Tuning a nanobody against a muconolactone isomerase domain protein

The target is a muconolactone isomerase domain-containing protein from a Saprospiraceae bacterium. The site is one face of a helix and the loop that follows it, and the binder is a 112-residue nanobody.

Target sequence: MKNVFLIELELNFSFRNQIQTASRLMNQMLADGQIQIYGISRDLNRMWITTVADSELEVWELVSHLPVESIMDPVITTLNTYNQAINMIFPSVSLN

Starting nanobody: EVQLVESGGGLVQAGGSLRLSCVASGILSSSAILAWYRQPPGNERDWVATIKGDETYYADSVKGRFTVSRDNAKNTLYLQMNSLEPEDTATYYCWDWNRGIWGQGTLVTVSS

Residues are numbered sequentially along each chain, not by an antibody scheme. All structures and binding outcomes here are computed, not measured.

At the start, the nanobody's I33, T50, Y57 and W97 gather around the target's helical W60, while its W95, W97 and W102 rest against V68 in the target's loop. Each mutant is made from the best design so far and compared with it.

Does Y58I/W97K/R99V favour binding or disfavour it? Result: the prediction strongly disfavours it. The mutant has no reliable placement on the target. In CDR3, W97 lies across the target's W60, V63, V68, I71 and P74, a greasy patch that probably suits charged lysine poorly. The binder's Y58 and R99 only graze the target, but no single mutation can be blamed.

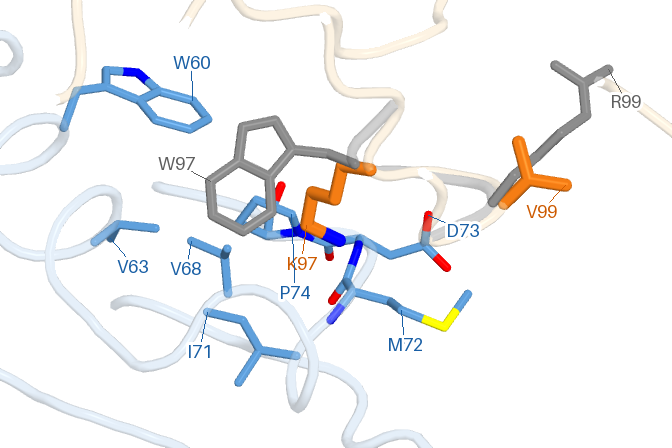
W97K and R99V overlaid on the earlier pose near target W60, V68 and M72, with old side chains gray, new ones orange and target residues blue. The close-ups each come from a single predicted structure, whose polar contacts are dashed; the text goes by what most predictions agree on, which may be fewer bonds.

Does I33Y/T50K/Y57F loosen the binder's hold? Result: yes, the predicted hold is greatly reduced. No convincing complex emerges. All three original residues touch the target's W60, so extra bulk at 33 and 50 may crowd it. Phenylalanine also lacks the hydroxyl with which Y57 can hydrogen-bond to the target's E56.

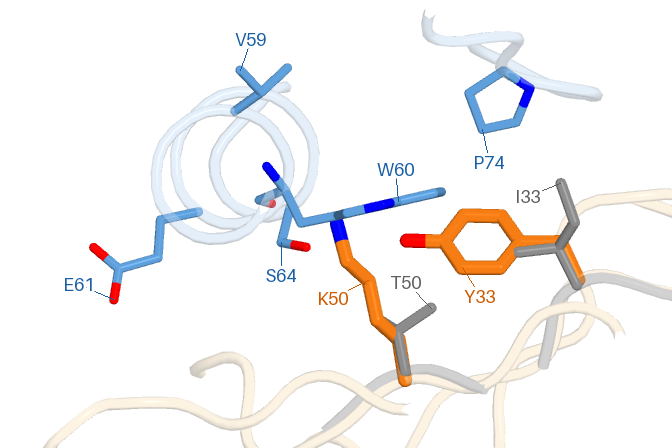
T50K and I33Y overlaid on the earlier pose near target W60, S64 and P74.

Any binding penalty from Y57H? Result: yes, a large predicted penalty. The binding position becomes uncertain. Besides bonding to the target's E56, this CDR2 tyrosine leans on its L57 and W60. The shorter, more polar histidine may neither reproduce those contacts nor offer an alternative.

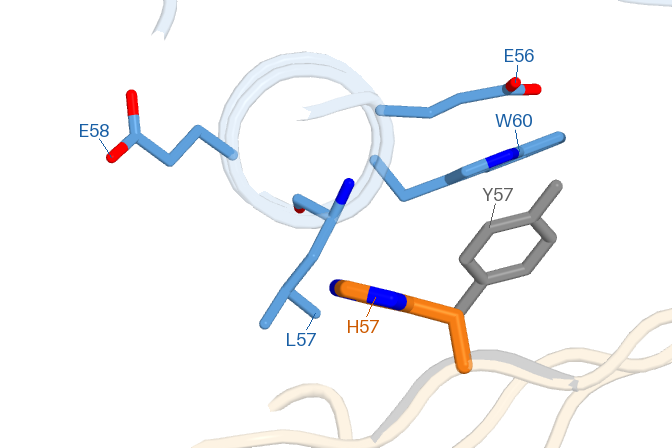
Y57H overlaid on the earlier pose near target E56, L57 and W60.

True or false: with T50F/Y57K/A59N, the binder does worse than the best design so far. Result: true, it is predicted to bind far less well. It finds no dependable pose. Two CDR2 contacts with the target's W60 change at once, one to a bulky ring and one to a charge, and either could be responsible. The binder's A59 has no lasting contact to lose.

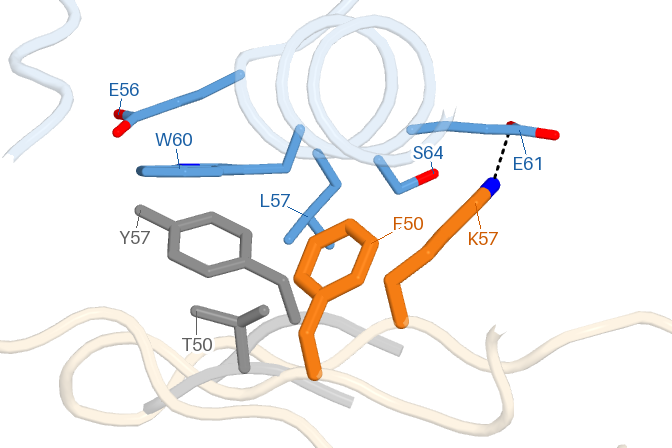
Y57K and T50F near target E56, L57, W60 and S64.

Claim: Y58A makes a better binder. Agree or disagree? Result: agree, it is predicted to bind better. Tyrosine and alanine at this CDR2 position both just brush the target's L57. The gain appears elsewhere, as a salt bridge from the framework's R45 to the target's E69. Removing the ring may let the nanobody settle differently. Y58A is carried forward.

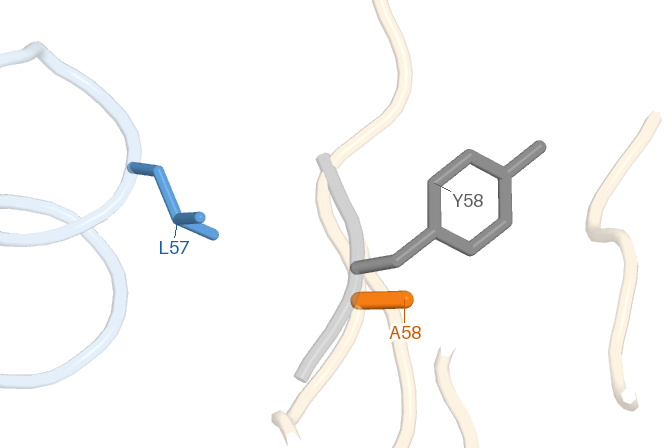
Y58A beside target L57.

Is S31N/A58Y/W97L favourable or unfavourable for binding? Result: very unfavourable, by prediction. No trustworthy complex forms. The mutant undoes the helpful alanine at 58 and shrinks the binder's broad W97 contact, while S31 in CDR1 has no regular partner. Their effects cannot be separated here.

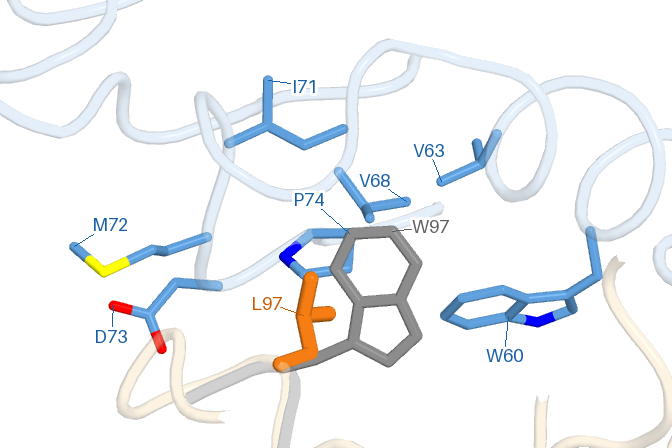
W97L overlaid on the earlier pose near target W60, V68, I71 and P74.

Does W97L alone weaken the grip on the target? Result: yes, the predicted grip is much weaker. The pose is again unresolved. Leucine keeps the hydrophobic character, but it is probably too small to span the target's helix and loop as tryptophan does in this arrangement.

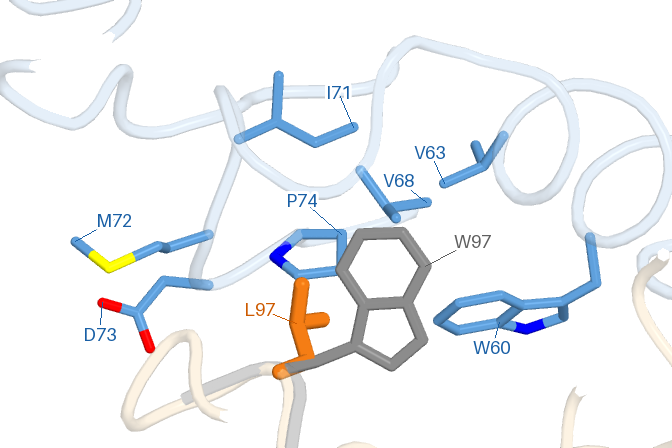
W97L overlaid on the earlier pose near target W60, V63, V68 and P74.

Is there a binding cost to N98W? Result: yes, a steep one in the prediction. The mutant cannot be placed with confidence. N98 in CDR3 hydrogen-bonds to the target's D73, and a large ring plausibly fits badly against that polar stretch of loop.

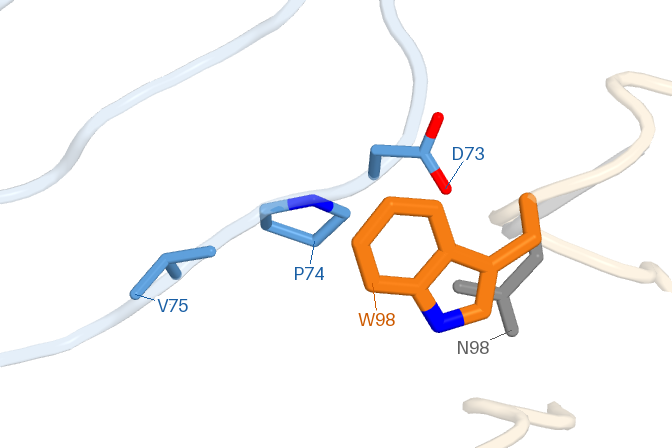
N98W overlaid on the earlier pose near target D73, P74 and V75.

True or false: I33V falls short of the best design so far. Result: true, it is predicted to bind less well. I33 in CDR1 touches both W60 and P74 on the target, whereas valine, one carbon smaller, reaches only W60. The target's E69 also loses the binder's R45 and W102, suggesting that a small trim can shift the wider interface.

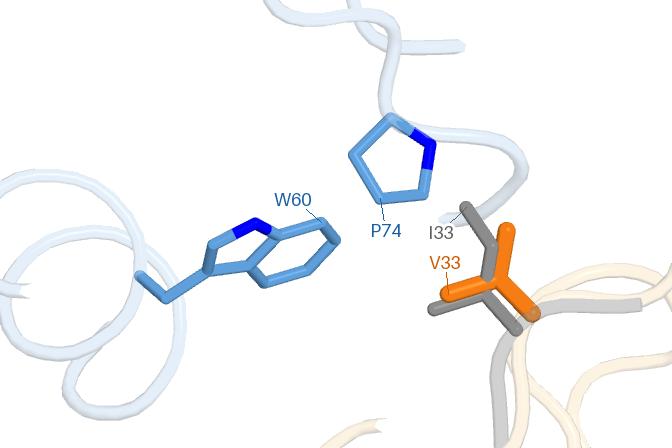
I33V beside target W60 and P74.

Claim: G100A improves on the best design so far. Agree or disagree? Result: agree, modelled binding improves. Glycine in CDR3 hardly reaches the target's M72, while alanine's methyl group sits against it. Alanine may also steady the loop, since it allows fewer backbone shapes. G100A joins Y58A.

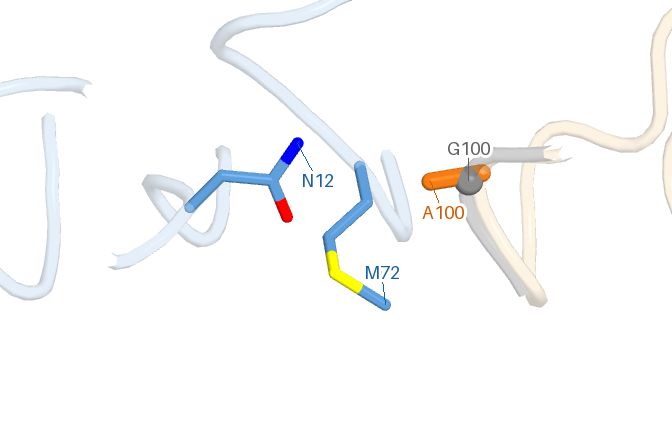
G100A near target N12 and M72.

Does Y57V help binding or hinder it? Result: it hinders predicted binding. Valine gives up the tyrosine's contacts with target E56, L57 and W60 and meets E61 instead. The binder's W47 and T50 leave the target's W60, making new contacts with its H65 and S64 respectively, and W102 loses a hydrogen bond to target E69. The nanobody seems to slide along the helix without recovering what it loses.

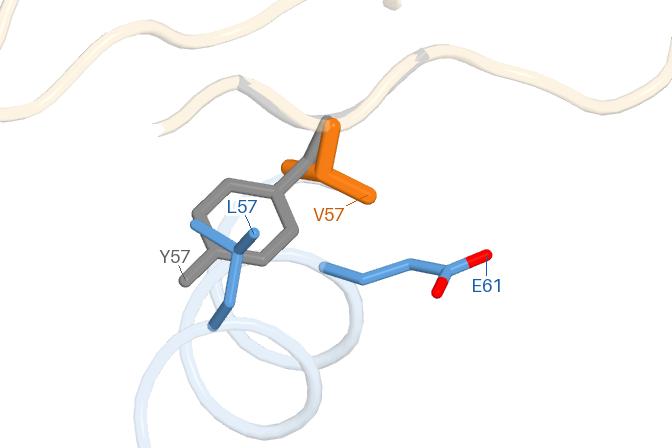
Y57V near target L57 and E61, with the old binder overlaid on the new pose.

With both alanines in place, does W97L reduce the hold? Result: yes, the computed hold drops sharply. No clear pose is found. The binder's W97 still spans the patch from target W60 to P74, and the alanines apparently cannot make up for a smaller side chain there.

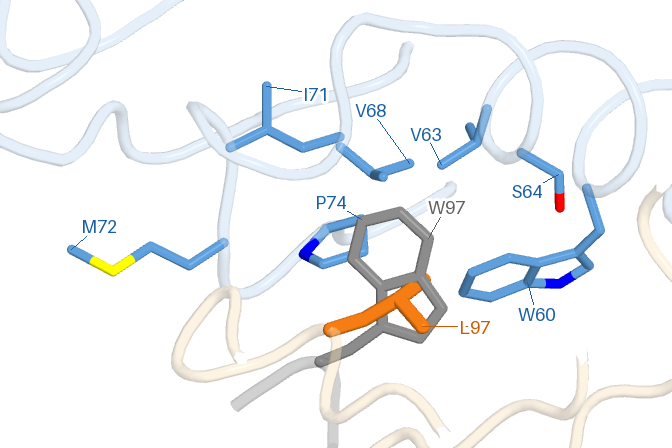
W97L near target W60, V63, V68, I71 and P74.

Any penalty from K52V? Result: yes, a heavy predicted penalty. The complex is no longer well defined. K52 in CDR2 forms a salt bridge with the target's E56, which valine cannot make, and this pose may depend on it.

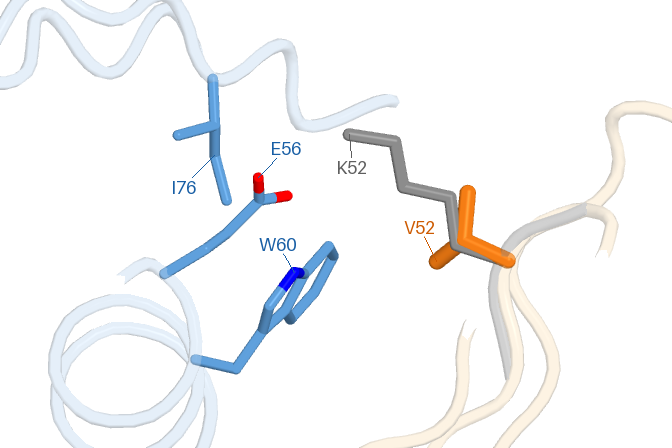
K52V overlaid on the earlier pose near target E56, W60 and I76.

True or false: S30E binds less well than the best design so far. Result: false, it is predicted to bind about as well. Neither serine nor glutamate at this CDR1 position keeps contact with the target, which likely explains why the charge is tolerated. S30E is not kept.

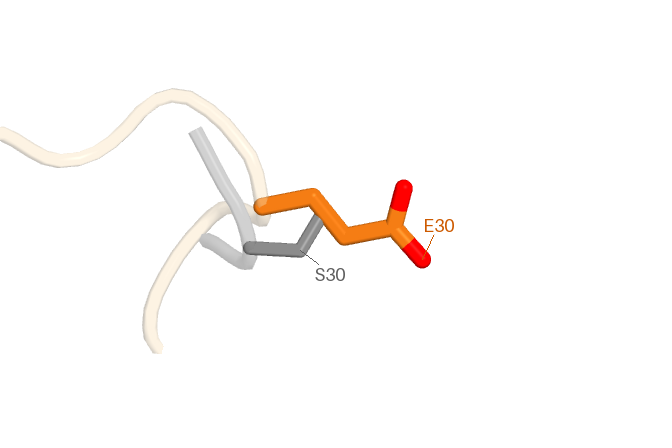
S30E, with no target residue close enough to draw.

Claim: I33N is the better binder. Agree or disagree? Result: disagree, it is predicted to bind far worse. Asparagine still touches the target's W60 and even adds a hydrogen bond to its P74 backbone, though the binder's W47 loses one to target S64. A polar amide is probably a poor trade for isoleucine on this nonpolar surface.

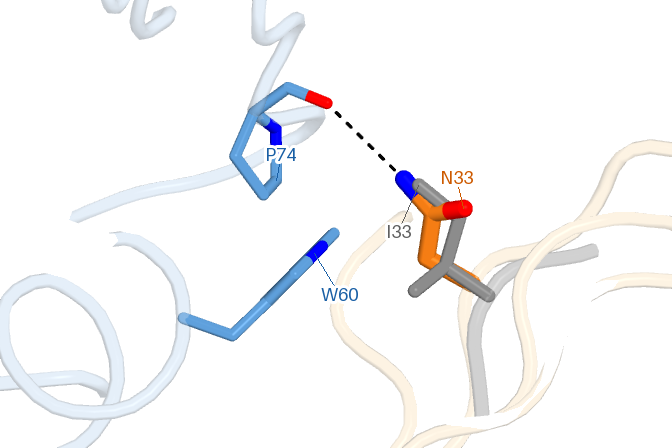
I33N beside target W60 and P74.

Does K52V/Y57V/W97L favour binding or disfavour it? Result: it favours predicted binding, although each mutation alone harms this same design. V52 trades the salt bridge with target E56 for packing on W60, V57 moves to target E61, and L97 keeps a compact contact with target V68. As with Y57V alone, the binder's W47 reaches target H65 and its T50 bonds to target S64. The binder's E55 now touches target L57, and its D60 no longer sits near the like-charged target E61.

One reading is that Y57V shifts the pose, V52 supplies the W60 packing that the shift costs, and leucine suffices in the new arrangement. The credit belongs to the combination, and all three are carried forward.

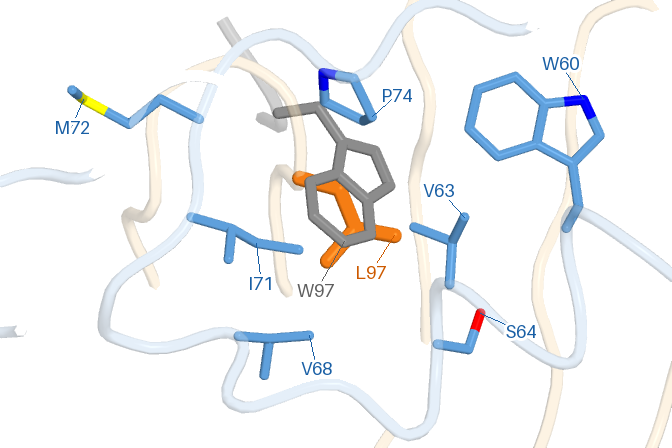
W97L near target W60, S64, V68 and I71.

Does I33W/E55Y/N98I loosen the hold? Result: yes, the expected hold is far weaker. No credible pose remains. Tryptophan may overfill the space I33 occupies by target W60 and P74. The mutant also alters the binder's E55, against target L57, and N98, whose backbone bonds to that of target D73, so the cause is unclear.

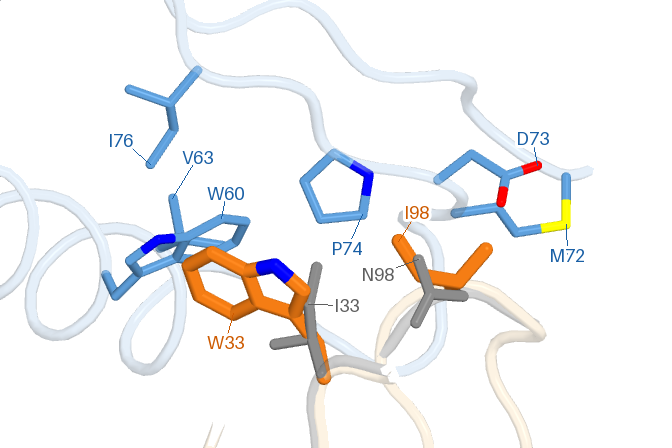
I33W and N98I overlaid on the earlier pose near target W60, D73 and P74.

Any binding penalty from I33R/T50V/A100G? Result: yes, the predicted penalty is severe. The placement becomes unreliable. Arginine brings charge to the target's W60 and P74, valine lacks the hydroxyl for T50's bond to target S64, and glycine removes a methyl group that lightly touches the target's loop. Any of these could contribute.

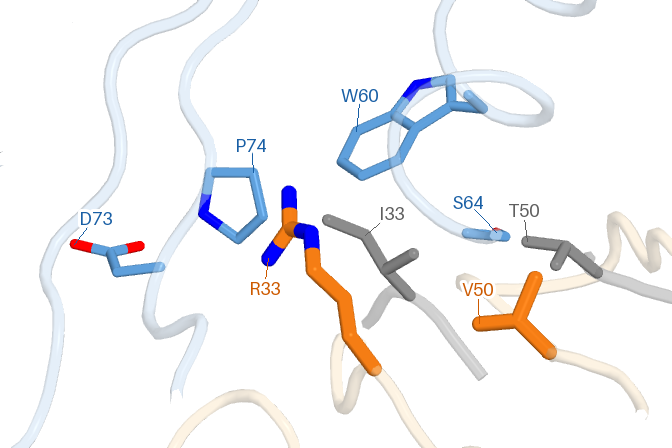
I33R and T50V overlaid on the earlier pose near target W60, S64 and P74.

The best design overall is K52V/Y57V/Y58A/W97L/G100A. It has a confidently modelled interface and is predicted to bind far better than the start.

Final nanobody: EVQLVESGGGLVQAGGSLRLSCVASGILSSSAILAWYRQPPGNERDWVATIVGDETVAADSVKGRFTVSRDNAKNTLYLQMNSLEPEDTATYYCWDLNRAIWGQGTLVTVSS

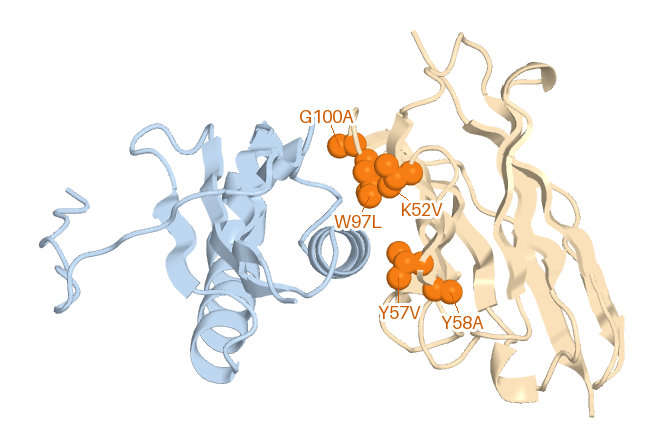
The final complex, with the target pale blue, the binder pale orange and side chains that differ from the start as orange spheres.

For this target, the predictions favour modest hydrophobic side chains on its nonpolar surface: I33 against target W60 and P74, V52 against target W60, and L97 with W95 against target V68. Along the helix, the binder's V57 and W47 cover target E61, and its T50 and Y37 hydrogen-bond to target S64. In the loop, target E69 takes a positive charge from R45 and packing from W95 and W102, while target D73 pairs with the backbone of N98. Alanine is preferred to the original residues at binder positions 58 and 100.

The predictions argue against a smaller or polar residue at binder position 33, tryptophan at 98 and, less certainly, bulk or charge at 33 and 50. They also caution against changing 52, 57 or 97 singly. The binder's K52, Y57 and W97 appear to work as one set, and the predictions favour V52, V57 and L97 when they arrive together.